The target is the YchJ-like middle NTF2-like domain-containing protein from Pseudoalteromonas.

Target sequence: MCHCGLPQPFADCCGRFVSRAIDAPDAQSLMRSRYSAFCEQAIDYLCFTCSEKALEQNPREEVAEFAQAAHFVRLHIMDYEPGDALAYVEFKAFYIIADTLHCIHERSQFIQQHHQWKYDSGQLFEAADVKLRRNDPCPCLSGNKFKKCCMS

Starting minibinder: QFKKILDMFKFSNYGGKRSPEQKLKVLMQIYLQRLQKQEEKEGDDEEVKEKIKKLRKLIDRYSKGEINYDEAYSGALKI

Nothing here was measured in a lab: the structures are computed, and each effect is judged from a model's assessment of the interface.

In the starting binder, loop residue G16 hydrogen-bonds through its backbone to target E106 and Y119, while I30 in helix 2 touches target A69 and I97. What does G16P/I30M do?

Prediction: The modelled interface deteriorates, so the starting design stays. P16 rests against target E106, G122 and L124 without glycine's hydrogen bonds, and M30 adds target F66. Proline has no backbone NH to donate, which may explain the loss, though methionine could share the blame.

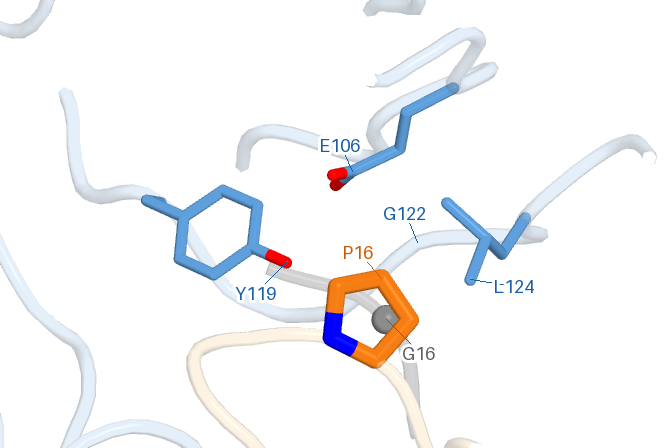
G16P near target E106, Y119, G122 and L124, with the old side chain gray, the new one orange and target residues blue. These views use one predicted model apiece and draw its polar contacts as dashes; the text goes by what most predictions agree on, which may be fewer bonds.

Binder F11, in the same loop, lies against target P59 and E62 and bonds to E62 through its backbone. How does F11L/G16N fare, which also replaces the glycine bonded to target E106 and Y119?

Prediction: Predicted affinity falls sharply, and the variant is dropped. L11 keeps only the backbone bond, and N16 makes no lasting contact. Leucine may cover proline less well than a flat ring does, and asparagine may fit poorly in glycine's place.

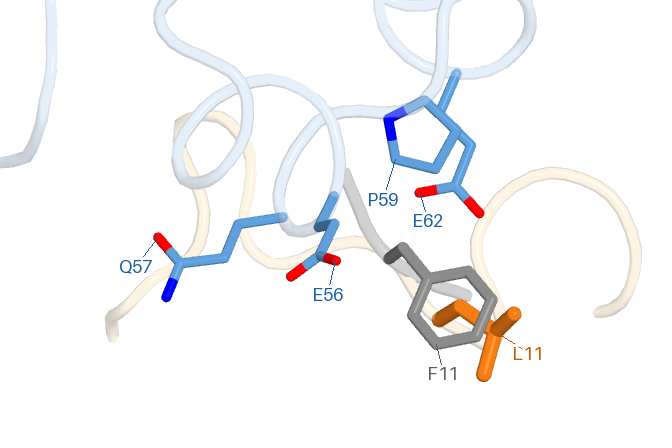
F11L with target E56, Q57, P59 and E62.

The binder's loop residue N13 hydrogen-bonds to target Q57, and G16 offers target E106 and Y119 only its backbone. What follows from N13L/G16A?

Prediction: The modelled interface improves, making this the best design so far. L13 trades the polar contact for one with target F66. A16 retains the bond to target Y119 and nestles against E106, G122 and L124, while binder Y14 gains target F91 and I104. Extra nonpolar contact, with the backbone NH at 16 preserved, is the likely benefit.

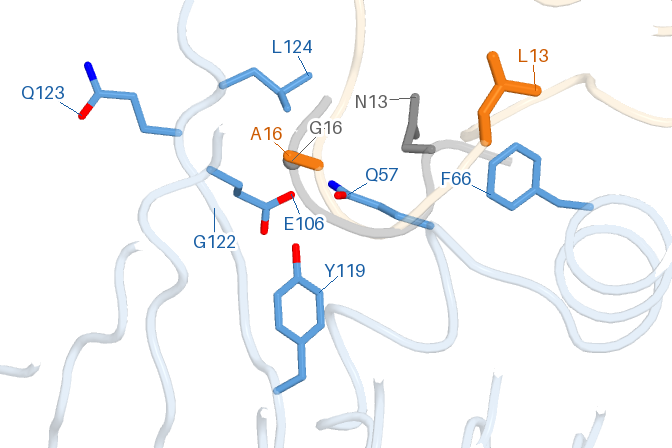
G16A and N13L among target Q57, F66, E106, Y119, G122 and L124.

In the binder's loop, K10 makes a backbone hydrogen bond to target E62, and A16 now sits by target E106, Y119, G122 and L124. What is the effect of K10H/A16E?

Prediction: The pair is predicted to be very harmful and is discarded. H10 preserves the backbone bond, but E16 holds no stable contact. Glutamate is probably too long for this site, and target E106 may repel it.

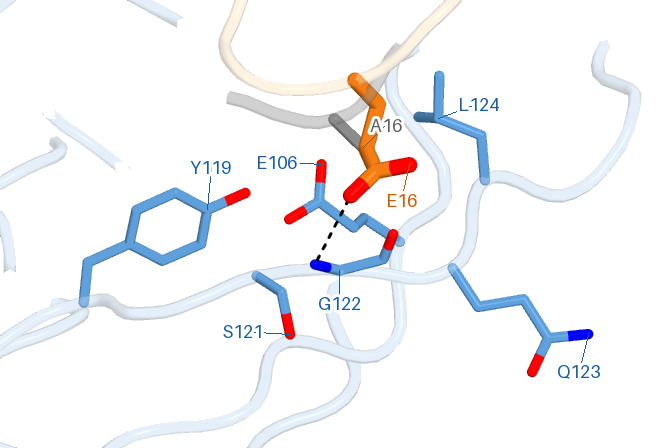
A16E beside target E106, Y119, G122 and L124.

Binder S12 bonds through its backbone to target E62, and Y14, also in the loop, touches target F38, F66, F91 and I104. How does S12H/Y14F compare?

Prediction: Predicted affinity rises, and both mutations are carried forward. H12 keeps the E62 bond, leans on target Q57 and forms a backbone-to-backbone hydrogen bond with it. F14 remains against target F38, F66 and I104. Histidine may steady the loop, and the hydrophobic patch may prefer a ring without a hydroxyl, but the two effects cannot be separated.

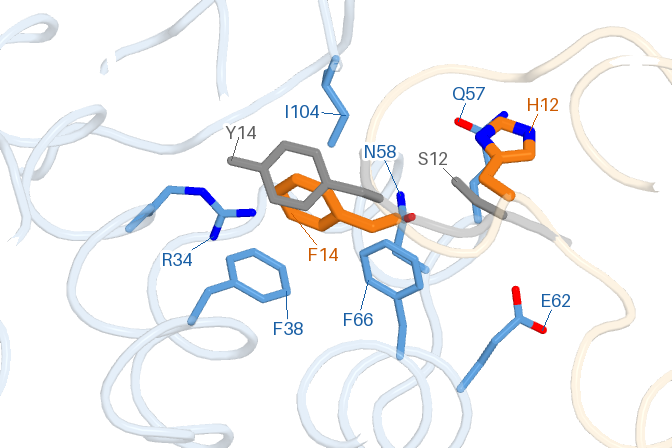
Y14F and S12H with target F38, Q57, N58, E62, F66 and I104.

Binder F11 now covers target Q57, P59 and E62, while A16 bonds to target E106 and Y119 and touches G122 and L124. What happens with F11Q/A16L?

Prediction: The modelled interface deteriorates badly, and the variant is rejected. The model cannot place this binder reliably, so its contacts are unknown. Glutamine removes an aromatic surface, and leucine may overfill the space at 16.

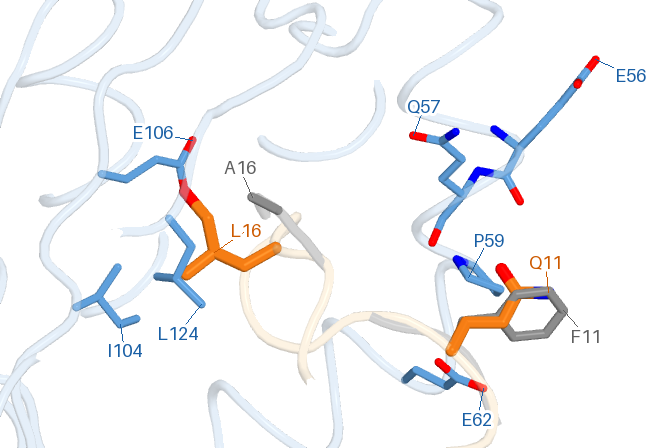
A16L and F11Q near target Q57, P59, E62, I104, E106 and L124.

M8, in the binder's helix 1, touches target E65. Q29, in helix 2, lies on target I97, T100 and H102 and hydrogen-bonds to T100. What does M8F/Q29F bring?

Prediction: This pair is predicted to be helpful and joins the best design so far. F8 spreads across target E61, E62 and E65, and F29 keeps glutamine's neighbours without the hydrogen bond. Binder K25 gains a salt bridge to target D129 as binder R56 loses its bridge to D99. The rings plausibly bury more surface, including the nonpolar stems of the glutamates.

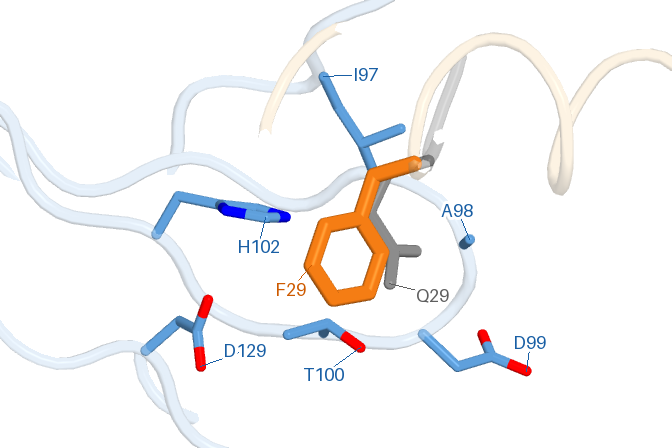
Q29F with target I97, T100, H102 and D129.

Binder Q33, in helix 2, touches target I97 and A98 and hydrogen-bonds to the backbone of A69 and A98. With F11 still on target Q57, P59 and E62, how does F11K/Q33M perform?

Prediction: There is a steep fall in predicted affinity, and neither mutation is kept. No dependable binding position emerges. Methionine cannot reproduce the amide's hydrogen bonds, and lysine lacks the ring, so either could be responsible.

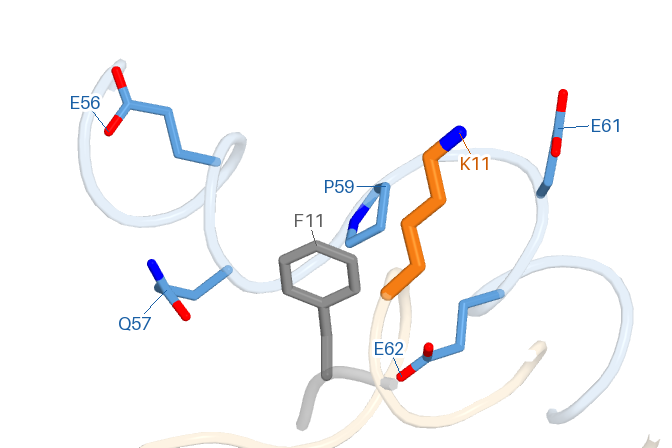
F11K, with the variant laid onto the earlier design's pose, near target Q57, P59, E61 and E62.

In the binder's loop, G15 makes a backbone hydrogen bond to target N58, and K17 only grazes target L124. What comes of G15E/K17W?

Prediction: The modelled interface deteriorates greatly, so the best design so far stands. W17 does lie against target L124, but E15 has no persistent contact, and binder F11 and H12 lose target Q57. The loop may need a backbone shape at 15 that glycine adopts more easily.

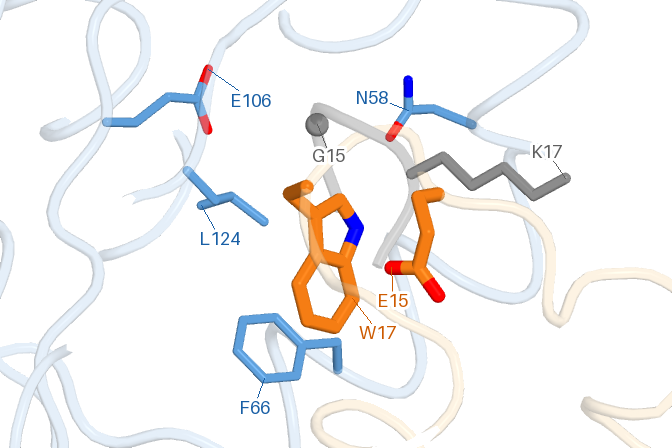
G15E and K17W, with the old binder laid onto the new pose, near target N58, F66, E106 and L124.

Binder F9, in the loop, rests on target E62 and E65, and Q36, in helix 2, touches target A98. Where does F9L/Q36P lead?

Prediction: Predicted affinity drops a long way, and the variant is set aside. Its placement is too uncertain to read contacts. Proline may disrupt helix 2, which leaves leucine's own effect unclear.

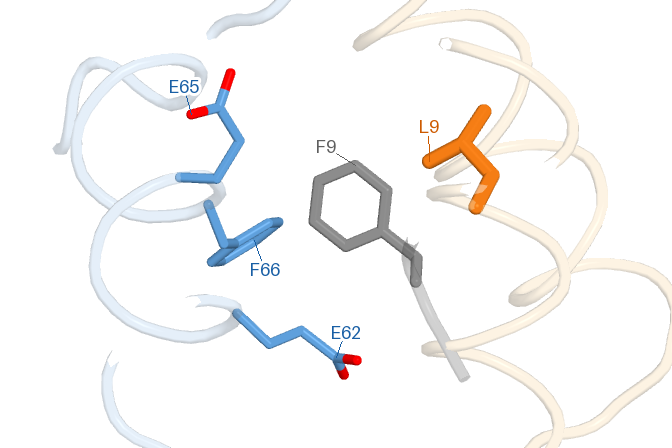
F9L, with the variant laid onto the earlier design's pose, beside target E62, E65 and F66.

The binder's loop residues K17 and R18 both meet target L124, the lysine only faintly. What does K17R/R18Q change?

Prediction: These mutations are predicted to be strongly harmful and are not retained. The model finds no trustworthy arrangement of the complex. The modest contacts of the old residues do not explain so large a loss.

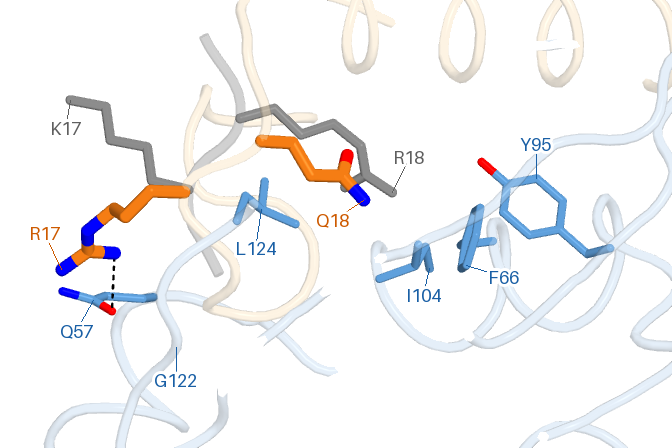
R18Q and K17R near target Y95, I104, G122 and L124.

Binder R18 lies against target L124, and F29 covers target I97, T100 and H102. How does R18Y/F29Q turn out?

Prediction: The modelled interface deteriorates severely, and the variant is dropped. Y18 still touches target L124, and Q29 recovers its hydrogen bond to T100. However, binder H12 loses its backbone bonds to target Q57 and E62, and F11 slips off E62. Arginine may help hold the loop in shape, although the ring at 29 was removed too.

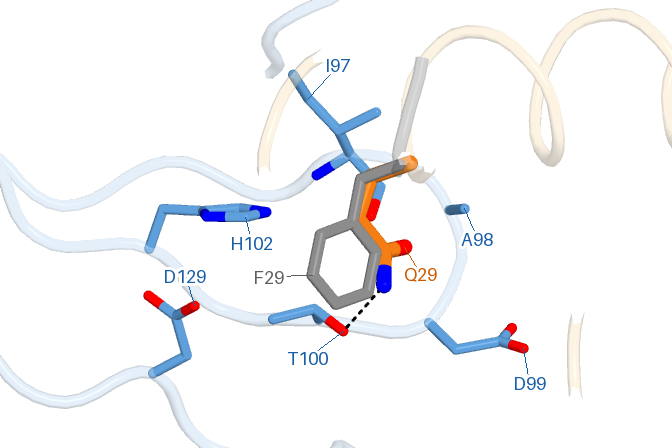
F29Q with target I97, T100, H102 and D129.

Q22, in the binder's helix 2, hydrogen-bonds to target E126, close to where R18 meets target L124. What is the result of R18L/Q22N?

Prediction: Predicted affinity falls heavily, leaving the best design so far in place. The binder's position becomes uncertain. Asparagine may be too short to reach target E126, and the repeated losses on replacing R18 suggest that arginine offers more than nonpolar contact.

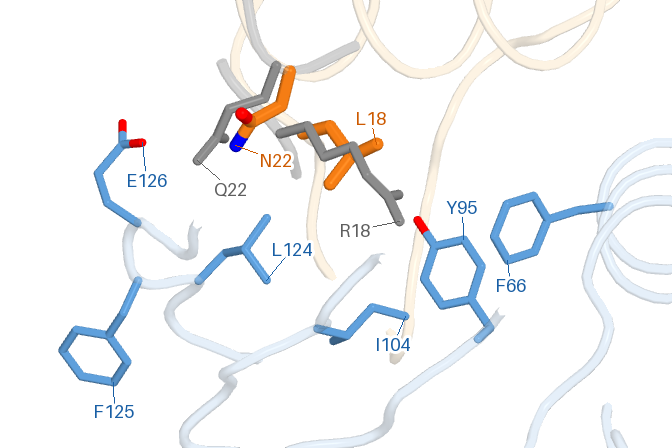
R18L and Q22N, with the variant laid onto the earlier design's pose, near target Y95, I104, L124 and E126.

Binder F9 touches target E62 and E65, while Q33 bonds to the target backbone at A69 and A98. What about F9W/Q33K?

Prediction: The combination is predicted to be highly harmful and is rejected. No reliable docking is found. Tryptophan may be too bulky, and lysine, like methionine, lacks the amide that appears to suit this stretch of target backbone.

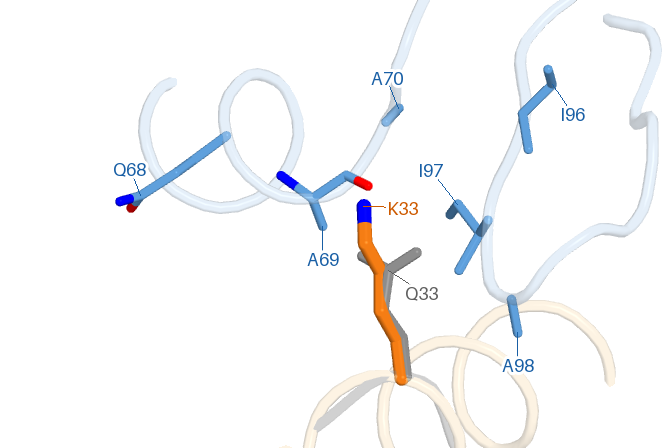
Q33K, with the variant laid onto the earlier design's pose, near target A69, I96, I97 and A98.

Between them, binder F9 and F11 cover target Q57, P59, E62 and E65. How does the interface respond to F9I/F11I?

Prediction: A large fall in predicted affinity rules this variant out. I9 makes no stable contact, and I11 keeps only its backbone bond to target E62. Binder K10 and L13 lose their bonds to E62, and H12 its bond to Q57. The rings probably position the loop for these bonds in a way that branched isoleucine cannot.

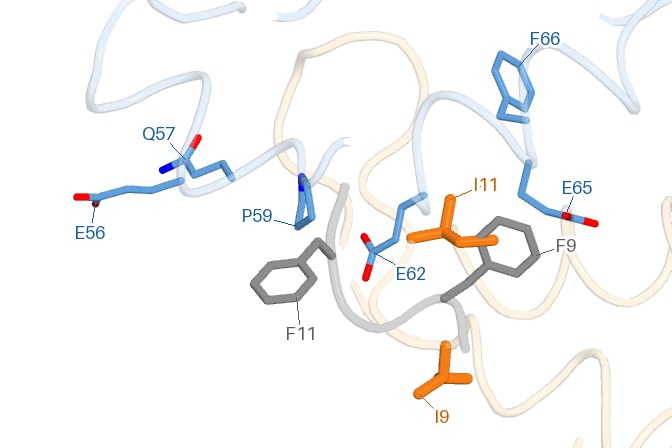
F11I and F9I with target Q57, P59, E62, E65 and F66.

In the binder's helix 2, F29 lies on target I97, T100 and H102, and I30 touches I97. What does F29Q/I30M do?

Prediction: The modelled interface deteriorates, and the mutations are not adopted. Q29 bonds to target T100, M30 adds target A69, and binder R56 regains its bridge to D99. Meanwhile, binder H12 and A16 lose bonds to target E62 and E106, and K25 loses its bridge to D129. Each mutation has appeared in another unfavourable variant, so neither can be singled out.

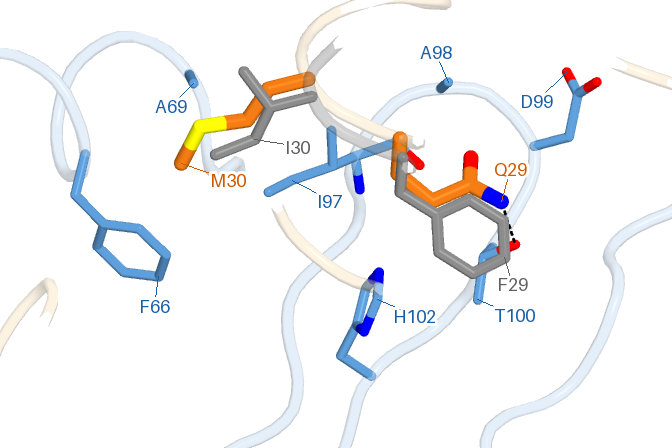
F29Q and I30M with target A69, I97, D99, T100 and H102.

Binder F8 spans target E61, E62 and E65, and F14 sits against target F38, F66 and I104. How does F8Y/F14N fare?

Prediction: Predicted affinity falls steeply, and the variant is discarded. The model cannot settle on a placement. A small polar asparagine on the hydrophobic patch is the likelier cause, though tyrosine's hydroxyl may contribute.

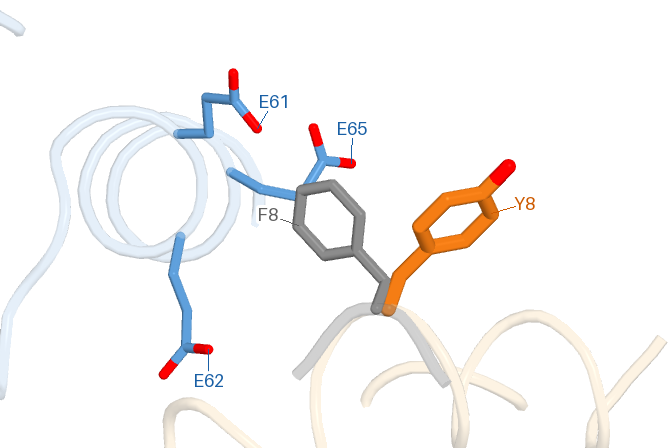
F8Y, with the variant laid onto the earlier design's pose, beside target E61, E62 and E65.

The best design overall carries M8F/S12H/N13L/Y14F/G16A/Q29F. Its interface is modelled with confidence and is predicted to be far better than the starting one.

Final sequence: QFKKILDFFKFHLFGAKRSPEQKLKVLMFIYLQRLQKQEEKEGDDEEVKEKIKKLRKLIDRYSKGEINYDEAYSGALKI

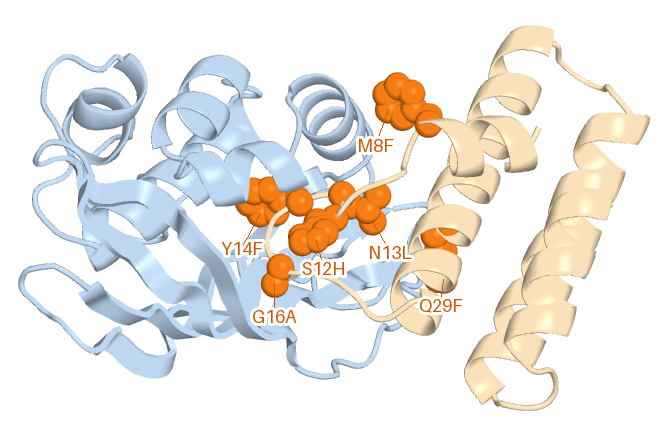
The final complex, with the target pale blue, the binder pale orange and side chains that differ from the start as orange spheres.

The predictions favor a binder whose loop lays its backbone along target Q57, N58, E62, E106 and Y119. Phenylalanines at binder 8, 9 and 11 cover the target surface from Q57 to E65, with histidine at 12 against Q57. Leucine at 13 and phenylalanine at 14 suit the hydrophobic patch around target F66. Glycine at 15, alanine at 16 and arginine at 18 complete the favored loop. In helix 2, the preferred design has phenylalanine at 29 and isoleucine at 30 against target I97, glutamine at 33 for the target backbone, and Q22 and K25 facing target E126 and D129.

The predictions disfavor replacing the rings at binder 9, 11 or 14 with aliphatic or polar side chains, putting proline or anything larger than alanine at 16, and giving up G15, R18 or Q33. They also caution against proline in helix 2. Because every variant changes two positions, these preferences are inferences from paired mutations.